# Reading a Nanobody Interface on a Mycobacterial Monooxygenase, One Mutation at a Time

The target is a monooxygenase from the Mycobacteriaceae family, and the sequence shown may be one domain of it. Monooxygenases are enzymes that insert one atom of molecular oxygen into a substrate. The binder is a nanobody, a single antibody domain that usually meets its target through three loops, CDR1, CDR2 and CDR3. Residues are numbered sequentially along each chain as shown, not by an antibody numbering scheme.

Target sequence: MSEPIVFINVFELAADKVDAFLAGWRKRAEFMAAQPGFVSFRIHRAVVPGARFQLVNVATWESIEALTTATGDDRFQAMIRDAAAEFDAIAYPAVYEVALEV

Starting nanobody: QVQLVESGGGSAQPGGSLRLSCAVSGSILFISGMGWFRQAPGKQRELVARIKTGGGETNYADSVKGRFTISRDNGWNTVYLQSNSLKPEDSAVYYCNVKRLDLRTGEDYDYWGQGTQVTVSS

Backbone model:
């Protein structure tokens, strides 16, 4: 039985673009929440003015296979291309497992 | 970064079979597809077979349909090309390819292996 995995995507973008980015992100998040193997997500906004990384998404998926299938879906990738054209945001995604929990 | 290493090439007789493997290492996130291309001397590199990561749809060159099968393991760590009923015109260097979406530009990047030679005797 595989453990759930944690997907973390850190976004670098201009602070004045954050609200518009979040409005568009809702549609991408709704798509992903409907995919097989999705568990949960929470996107976090930086609280410190001038932070380099303005947004961090933390998501849980049942498996890396489920995440790979979802991130490879043509519909999702089209949404990513539209967002890249609009926001000039840089994403730093990576996959983790829980190493310690209290 | 994605690194690709092909194996399983070699010599075959007409009607024979070879199984090509591509070991995929590095991040597989946002990969839209994986595939095999080939290039014979004096010819352009051509698509042989492709499999999409989203939904698993496969696509084949007309010249190999019914003879070649692309597949992968569950984790996308290895992509295979089962090459049956080989013909001399299948002789080429076979390259593994991974197509990945660049999140910054919204454009696809292609990653290529170094290639593996397939030679079918005439």
């Amino acid at each position: 039985m595989s453990e759930p995995i944690v997907f973390i995507n850190v976004f670098e973008l201009a602070a004045d673009k954050v609200d518009a980015f979040l409005a568009g992100w809702r549609k991408r998040a709704e798509f992903m929440a409907a995919q097989p193997g999705f568990v949960s997500f929470r996107i976090h906004r930086a609280v410190v003015p001038g932070a380099r990384f303005q947004l961090v998404n933390v998501a849980t998926w049942e498996s890396i296979e489920a995440l790979t299938t979802a991130t490879g879906d043509d519909r999702f990738q089209a949404m990513i291309r539209d967002a890249a054209a609009e926001f000039d945001a840089i994403a730093y995604p990576a996959v983790y497992e829980v190493a310690l929990e209290v | 970064q994605v690194q690709l290493v092909e194996s399983g090439g070699g010599s075959a007789q007409p009607g024979g079979s070879l199984r090509l493997s591509c070991a995929v290492s590095g991040s597989i996130l946002f990969i839209s597809g994986m595939g095999w291309f080939r290039q014979a001397p004096g010819k352009q590199r051509e698509l042989v077979a492709r499999i999409k990561t989203g939904g698993g749809e496969t696509n084949y060159a007309d010249s190999v349909k019914g003879r070649f099968t692309i597949s992968r393991d569950n984790g996308w760590n290895t992509v295979y090309l089962q090459s049956n009923s080989l013909k001399p015109e299948d002789s080429a260097v076979y390259y593994c390819n991974v197509k990945r979406l660049d999140l910054r530009t919204g454009e696809d990047y292609d990653y290529w292996g170094q290639g593996t030679q397939v030679t079918v005797s005439s």

The site on the target combines helices and strands. The helical part runs from Ile64 to Ala84 and includes Leu67, a threonine-rich stretch (Thr68, Thr69, Thr71), Phe76, Gln77, Ile80 and Arg81. The strands add Phe7, Ile90, Ala91, Pro93 and Val95, while Asp73 sits in a loop. The surface is therefore greasy in places, polar around the threonines, negative at Asp73 and Asp74, and positive at Arg81.

In the starting design, CDR1 of the binder supplies Ile28 against the target's Thr68, Leu29 against Phe7, Leu67, Ala94 and Val95, and Phe30 against Phe7, Thr71, Phe76 and Pro93. The backbone of Phe30 also hydrogen-bonds to Thr71 and Gln77. In CDR2, Lys52 forms a salt bridge with the target's Asp74. In CDR3, Leu101 meets Gln77, Ile80 and Arg81, Leu103 meets Ala91 and Pro93, Arg104 lies on Ile90, the Gly106 backbone hydrogen-bonds to Arg81, and Asp108 forms a salt bridge with Arg81.

Every structure and every outcome described here is a model's prediction, not a laboratory measurement. Each round makes one mutation in the reference, meaning the best design so far, and compares the result with it.

## Arginine in place of Leu101

What happens when arginine takes the place of Leu101, in the binder's CDR3?

This mutation is predicted to diminish binding, so the starting design remains the reference. Leu101 rests against the target's Gln77, Ile80 and Arg81. Arg101 keeps no steady contact with the target, and the whole binder is modelled in a different pose. A likely reason is charge: the new side chain is positive, and so is Arg81, one of the old neighbours.

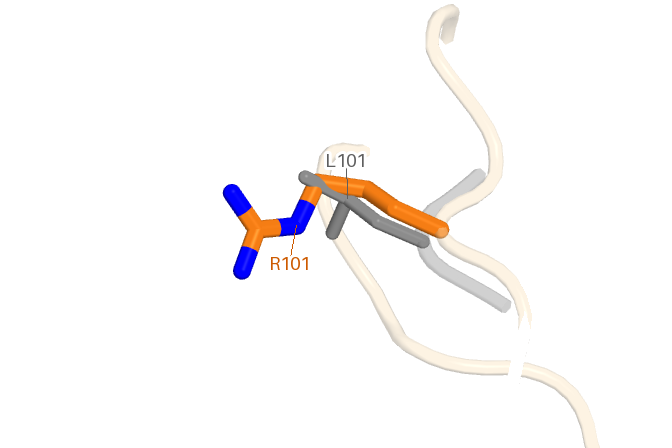
Arginine in place of Leu101, with the old binder laid onto the new pose: the old side chain is gray and the new one orange, and no target residue (these are drawn in blue) is close enough to appear. The close-ups each come from a single predicted structure, whose polar contacts are dashed; a bond that most other predictions lack is treated as absent in the text.

## Phenylalanine in place of Ile28

How does the interface respond to phenylalanine in place of Ile28, in CDR1?

Phenylalanine here is predicted to boost binding, and it is carried forward into the reference. The contacts do not make the reason obvious. Ile28 sits firmly against the target's Thr68, whereas Phe28 only grazes Thr68 and Thr71. The aromatic ring is larger, but it gains no strong contact that would account for the result.

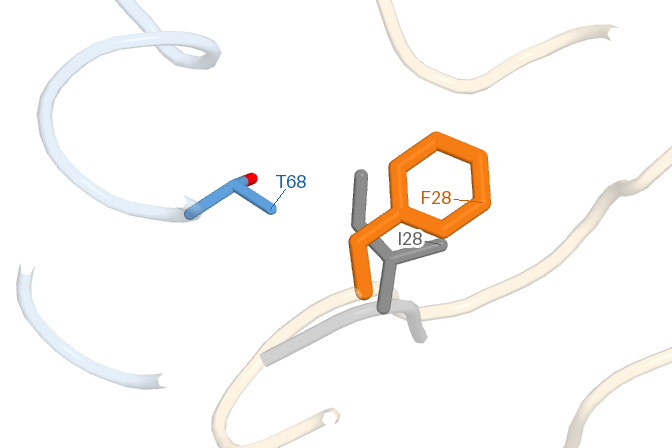
Phenylalanine in place of Ile28, shown with the target's Thr68.

## Isoleucine in place of Leu29

Leucine and isoleucine have the same atoms in a different arrangement. Does it matter which one sits at position 29 of CDR1?

It does in the model: isoleucine in place of Leu29 is predicted to diminish binding, and the reference stays as it was. Leu29 reaches five target residues, Phe7, Leu67, Pro93, Ala94 and Val95. Ile29 has only a light touch on Val95. Since greasiness hardly changes, the shape of the side chain is the probable cause.

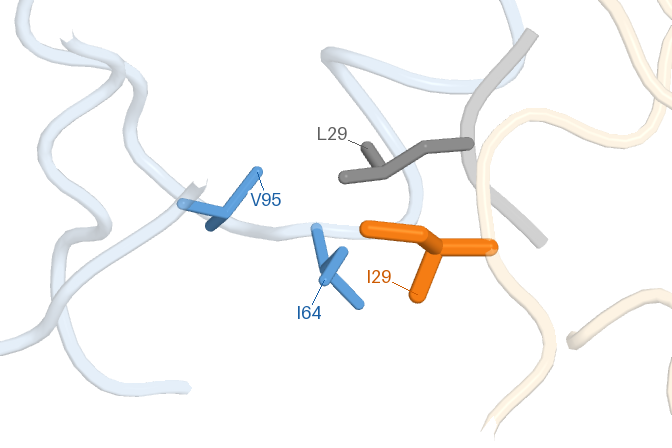
Isoleucine in place of Leu29, with the old binder laid onto the new pose, shown with the target's Ile64 and Val95.

## Alanine in place of Asp108

What does the design do with alanine in place of Asp108, in CDR3?

The prediction is that this mutation diminishes binding, and it is not kept. Asp108 forms a salt bridge with the target's Arg81, and uncharged Ala108 makes no steady contact. The backbone hydrogen bond from Gly106 to Arg81 disappears too, as do some contacts of Leu29 and Phe30. Elsewhere, the binder's Arg72 gains a salt bridge with the target's Glu65, and the binder's Asn74 settles against the same residue. The loss of a negative charge opposite Arg81 probably outweighs these gains.

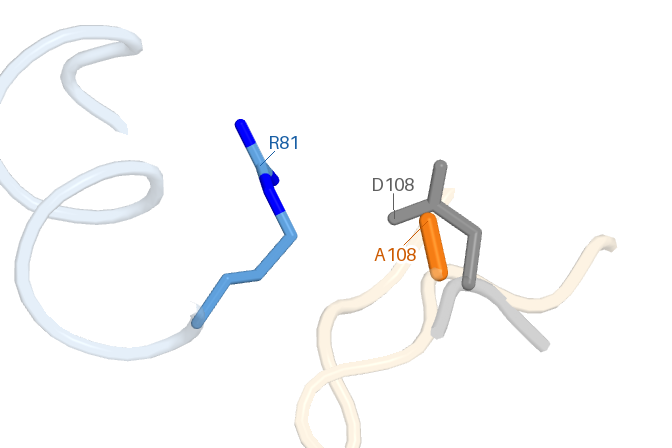
Alanine in place of Asp108, shown with the target's Arg81.

## Serine in place of Gly33

Gly33 lies in CDR1. What follows from giving it a small polar side chain, serine?

Serine in place of Gly33 is predicted to boost binding, and it joins Phe28 in the reference. Neither Gly33 nor Ser33 makes a steady contact with the target, so the interface does not explain the gain. Serine generally leaves a backbone less flexible than glycine does, which may help the loop hold its shape, but nothing in the contacts tests that idea.

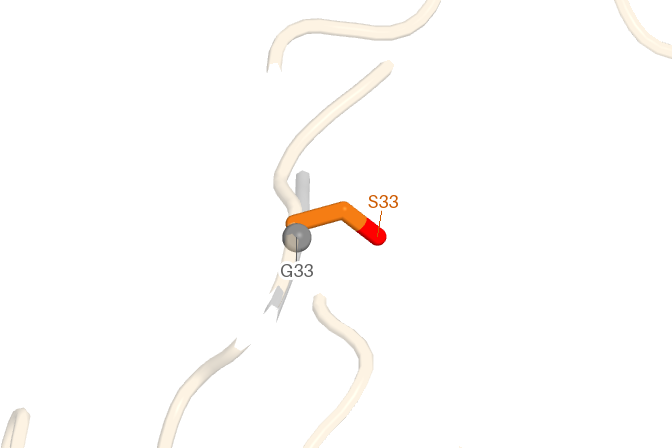
Serine in place of Gly33, with no target residue close enough to be drawn.

## Isoleucine in place of Phe28

With Ser33 now present, what is the effect of returning position 28 to its original isoleucine?

Isoleucine in place of Phe28 is predicted to diminish binding, so Phe28 stays. This agrees with the earlier comparison of the same two residues, made before Ser33 was added. Once again the contacts point the other way: Ile28 sits squarely on the target's Thr68, while Phe28 merely brushes Thr68 and Thr71. The preference is consistent, but its cause remains unexplained.

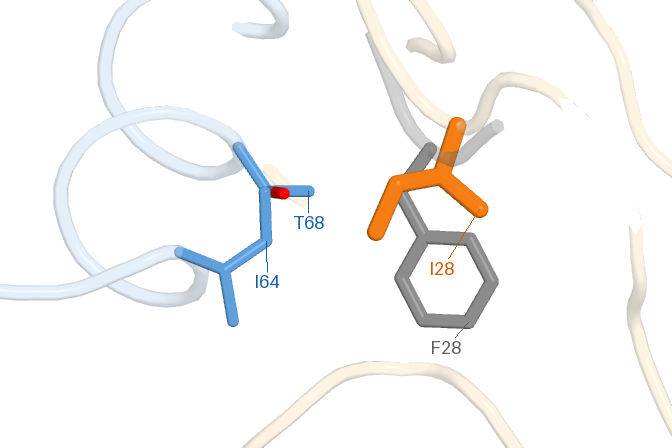
Isoleucine in place of Phe28, shown with the target's Ile64 and Thr68.

## Aspartate in place of Gly54

Gly54 belongs to CDR2. How does aspartate fare in its place?

This mutation is predicted to diminish binding, and the reference is unchanged. Gly54 lies lightly along the target's Thr69, Gly72 and Asp73. Asp54 makes fuller contact with Gly72 and Asp73, but it brings a negative charge close to the negative charge of Asp73. Repulsion between the two is the likely problem, so more contact is not always better contact.

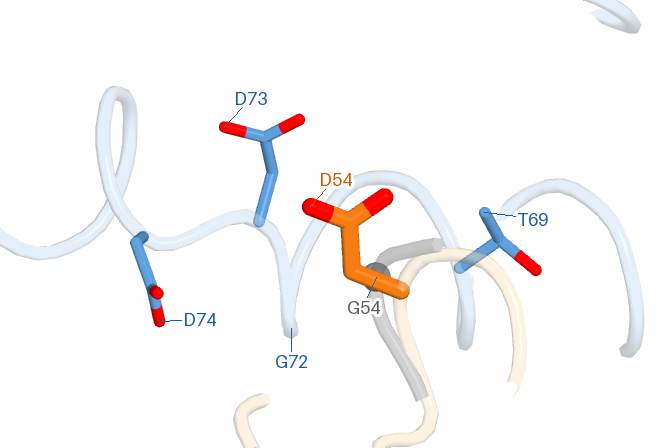
Aspartate in place of Gly54, shown with the target's Thr69, Gly72, Asp73 and Asp74.

## Tryptophan in place of Asp108

Position 108 in CDR3 comes up again. What does a large aromatic side chain do there?

Tryptophan in place of Asp108 is predicted to diminish binding greatly, and it is dropped. Asp108 pairs with the target's Arg81 through a salt bridge. With Trp108 the model does not arrive at a trustworthy placement, so no new contacts can be read. Tryptophan lacks the negative charge, as alanine does, and its bulk may add a second difficulty.

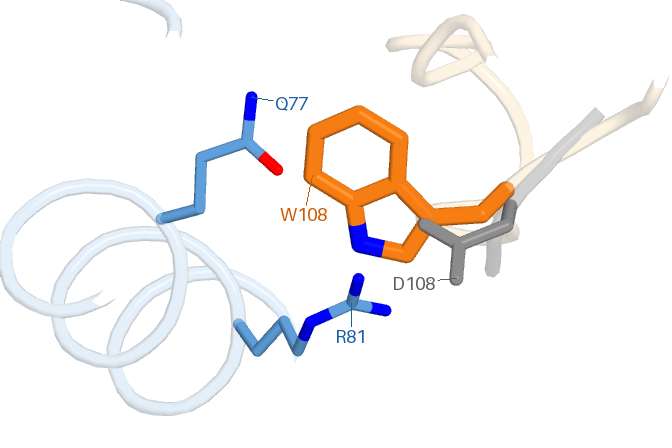
Tryptophan in place of Asp108, with the variant laid onto the earlier design's pose, shown with the target's Gln77 and Arg81.

## Arginine in place of Phe30

Phe30 is at the heart of CDR1's contact with the target. What if arginine replaces it?

The computed answer is a large drop: arginine in place of Phe30 is predicted to diminish binding greatly, and Phe30 is retained. The aromatic side chain lies against the target's Thr71, Phe76 and Pro93, and its backbone hydrogen-bonds to Thr71 and Gln77. For Arg30, no reliable pose emerges. A long, charged side chain is probably a poor substitute for an aromatic ring in such greasy surroundings.

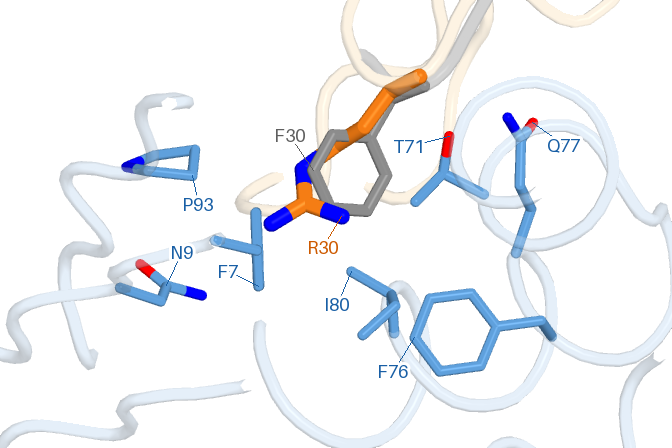
Arginine in place of Phe30, with the variant laid onto the earlier design's pose, shown with target residues including Thr71, Phe76, Gln77 and Pro93.

## Threonine in place of Leu101

Can a smaller side chain with a hydroxyl group, threonine, stand in for Leu101 in CDR3?

Threonine in place of Leu101 is predicted to diminish binding greatly, so leucine remains in the reference. Thr101 gains a hydrogen bond to the target's Gln77 and still rests on that residue, but it gives up Ile80 and Arg81. In CDR1, Phe28 picks up Ile64, while Leu29 loses Ala94 and Phe30 loses Pro93 and its backbone hydrogen bond to Thr71. One new polar contact apparently does not make up for the lost greasy surface.

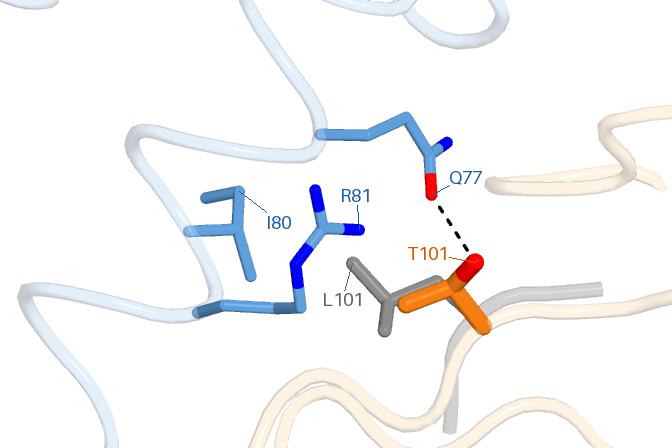
Threonine in place of Leu101, shown with the target's Gln77, Ile80 and Arg81.

## Isoleucine in place of Leu101

If a greasy side chain of equal size is kept at position 101, does its shape still count?

Isoleucine in place of Leu101 is predicted to diminish binding, and it is not adopted. Both residues contact the same three target residues, Gln77, Ile80 and Arg81, so the list of contacts does not account for the result. Isoleucine branches closer to the backbone than leucine does, and a poorer fit is one possible explanation.

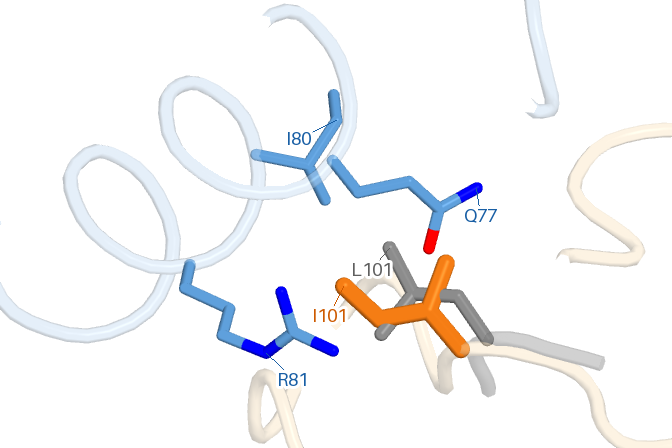
Isoleucine in place of Leu101, shown with the target's Gln77, Ile80 and Arg81.

## Glycine in place of Leu101

What is left of the interface when glycine takes the place of Leu101?

Binding is predicted to diminish greatly with this mutation, and the reference keeps its leucine. Leu101 covers the target's Gln77, Ile80 and Arg81. Glycine has no side chain with which to do so, and the model yields no dependable pose for the variant. The missing greasy surface is the simplest explanation.

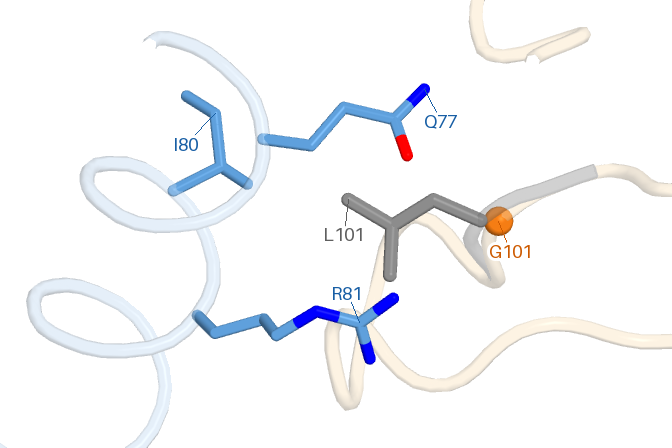
Glycine in place of Leu101, with the variant laid onto the earlier design's pose, shown with the target's Gln77, Ile80 and Arg81.

## Tryptophan in place of Leu101

Now the opposite test of size: how does tryptophan perform in place of Leu101?

Tryptophan at this position is predicted to diminish binding greatly, and it goes no further. The leucine contacts with the target's Gln77, Ile80 and Arg81 cannot be compared with new ones, because the variant's pose is too uncertain to interpret. Tryptophan is greasy enough, so its much greater size is the likelier obstacle.

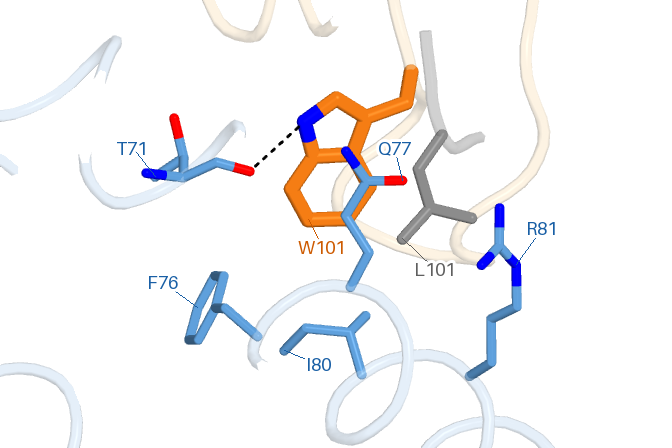
Tryptophan in place of Leu101, shown with the target's Thr71, Phe76, Gln77, Ile80 and Arg81.

## Glycine in place of Leu29

What does CDR1 do when glycine takes the place of Leu29?

Glycine in place of Leu29 is predicted to diminish binding greatly, and leucine stays. Leu29 spans the target's Phe7, Leu67, Pro93, Ala94 and Val95. All five contacts vanish, leaving Gly29 with a faint touch on Thr71. The likely reason is plain: without a side chain, nothing fills the greasy area that leucine covers.

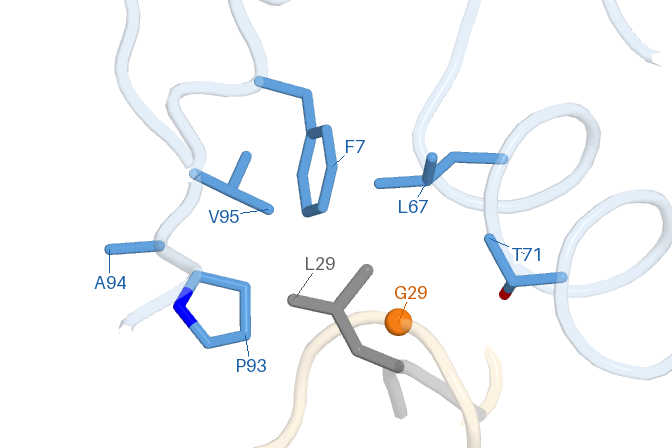
Glycine in place of Leu29, shown with the target's Phe7, Leu67, Thr71, Pro93, Ala94 and Val95.

## Threonine in place of Ser32

Serine and threonine both carry a hydroxyl group, and threonine has one extra methyl group. Is that difference felt at position 32 of CDR1?

It is, and strongly: threonine in place of Ser32 is predicted to diminish binding greatly, so Ser32 remains. Ser32 only skims the target's Gly72 and Gln77, while Thr32 presses more fully on Gln77. Meanwhile Leu29 loses Leu67, and the Phe30 backbone loses its hydrogen bonds to both Thr71 and Gln77. The added bulk may shift the neighbouring residues out of their favourable positions.

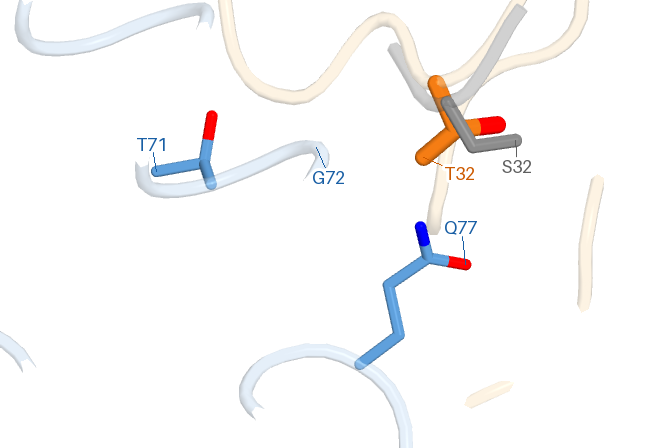
Threonine in place of Ser32, shown with the target's Thr71, Gly72 and Gln77.

## Asparagine in place of Gly54

Asparagine resembles aspartate in size but carries no charge. How does it do in place of Gly54 in CDR2?

Asparagine here is predicted to diminish binding, and the reference keeps Gly54. Asn54 does gain something local: its side chain hydrogen-bonds to the backbone of the target's Thr69, and it rests on Thr69 and Asp73. Over in CDR1, however, Leu29 loses Pro93 and Ala94. Charge cannot be the objection this time, so the size of the side chain may also matter at this position.

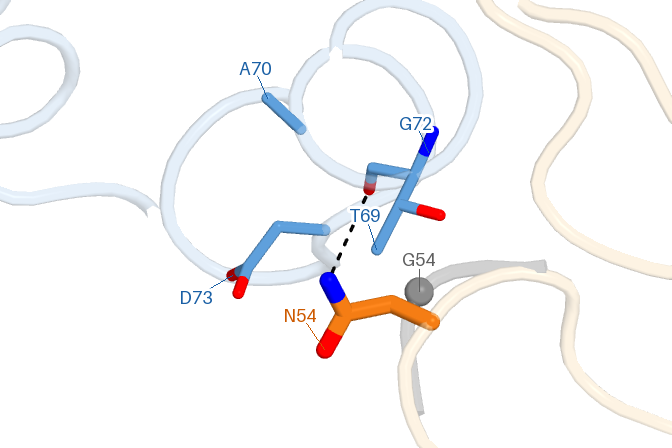
Asparagine in place of Gly54, shown with the target's Thr69, Ala70, Gly72 and Asp73.

## Alanine in place of Leu29

Does a small greasy side chain, alanine, suffice in place of Leu29?

Alanine in place of Leu29 is predicted to diminish binding, and it is set aside. Ala29 still touches the target's Phe7 but no longer reaches Leu67, Pro93, Ala94 or Val95. Phe28 gains a contact with Ile64, which does not compensate. Alanine is probably too short to cover the surface that leucine covers.

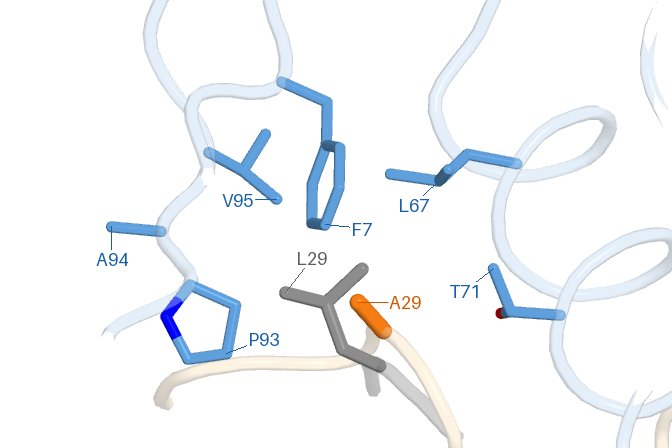
Alanine in place of Leu29, shown with the target's Phe7, Leu67, Thr71, Pro93, Ala94 and Val95.

## Threonine in place of Phe28

Position 28 of CDR1 has so far held only greasy side chains. What does threonine do there?

Threonine in place of Phe28 is predicted to boost binding, and it enters the reference alongside Ser33. Phe28 barely meets the target's Thr68 and Thr71. Thr28 rests firmly on Thr68 and hydrogen-bonds to it, although Leu29 gives up Pro93 and Ala94. A small polar side chain probably suits this threonine-rich part of the target, where it can pair with a hydroxyl group.

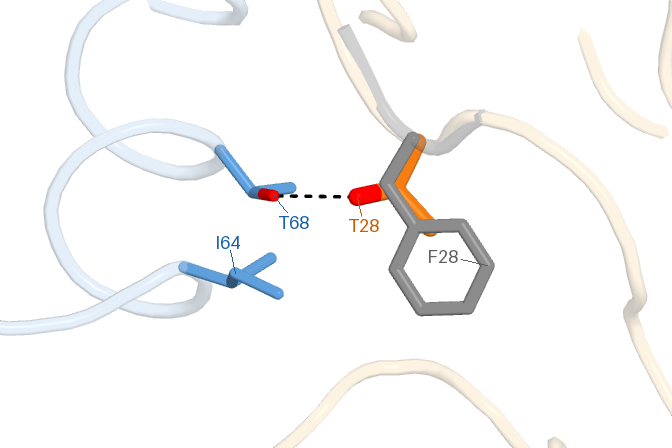
Threonine in place of Phe28, shown with the target's Ile64 and Thr68.

## Valine in place of Thr53

Valine is close to threonine in shape but lacks its hydroxyl group. What is the effect of putting it in place of Thr53 in CDR2?

Valine in place of Thr53 is predicted to leave binding about the same, and the reference does not change. Thr53 lightly touches the target's Thr68, Thr69 and Gly72, while Val53 settles more firmly on Thr68 alone. The hydroxyl group of Thr53 makes no hydrogen bond to the target, which may be why its loss matters so little.

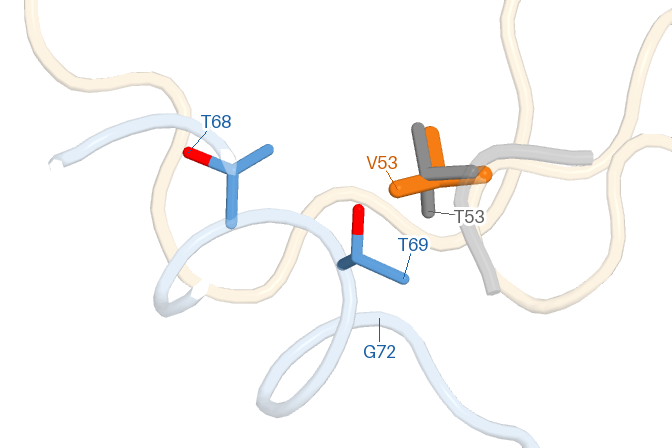
Valine in place of Thr53, shown with the target's Thr68, Thr69 and Gly72.

## The best design

The best design differs from the starting one at two positions, with threonine in place of Ile28 and serine in place of Gly33. It is predicted to bind far better than the start, and its interface is modelled with confidence. Thr28 holds the target's Thr68, joined there by the binder's framework residue Trp76. Leu29, Phe30, Lys52, Leu101, Leu103, Gly106 and Asp108 all keep contacts of the kinds seen at the start.

Final nanobody: QVQLVESGGGSAQPGGSLRLSCAVSGSTLFISSMGWFRQAPGKQRELVARIKTGGGETNYADSVKGRFTISRDNGWNTVYLQSNSLKPEDSAVYYCNVKRLDLRTGEDYDYWGQGTQVTVSS

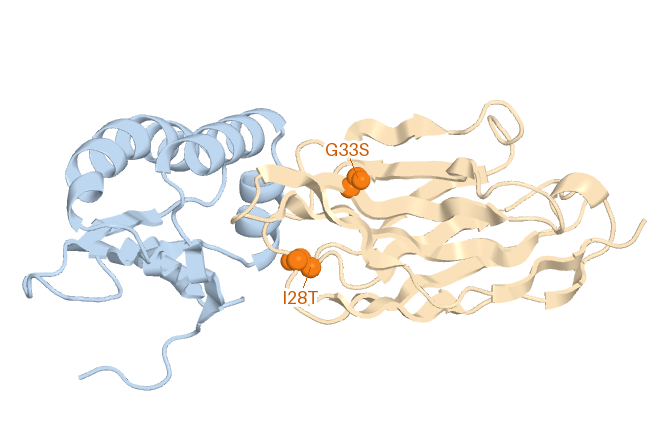
The whole final complex, with the target in pale blue, the binder in pale orange, and the side chains that differ from the start as orange spheres.

## What this target wants from a binder

The predictions favor a greasy core flanked by well-placed charge. At position 101, leucine is preferred over every replacement tried: arginine, threonine, isoleucine, glycine and tryptophan. The target's Gln77, Ile80 and Arg81 seem to call for a greasy side chain of one particular size and shape. Position 29 also favors leucine, over isoleucine, alanine and glycine. At position 30 an aromatic residue looks valuable, though arginine is the only alternative tested.

Asp108 is best left as it is, since alanine and tryptophan both lose its salt bridge with Arg81. Lys52 faces Asp74 with the opposite charge, a sensible pairing that no mutation tests.

At position 28 the predicted order is threonine, then phenylalanine, then isoleucine. The hydrogen bond to Thr68 fits threonine's lead, but the contacts do not explain why phenylalanine surpasses isoleucine. Serine at position 33 is favored over glycine for reasons the interface does not show.

The predictions advise against adding a side chain at Gly54, at least aspartate or asparagine, and against even slight extra bulk at Ser32. Position 53 appears tolerant of valine. Across the site, a new local contact is a weak promise by itself: several mutations gain one and are still predicted to bind less well, sometimes as neighbouring contacts fall away.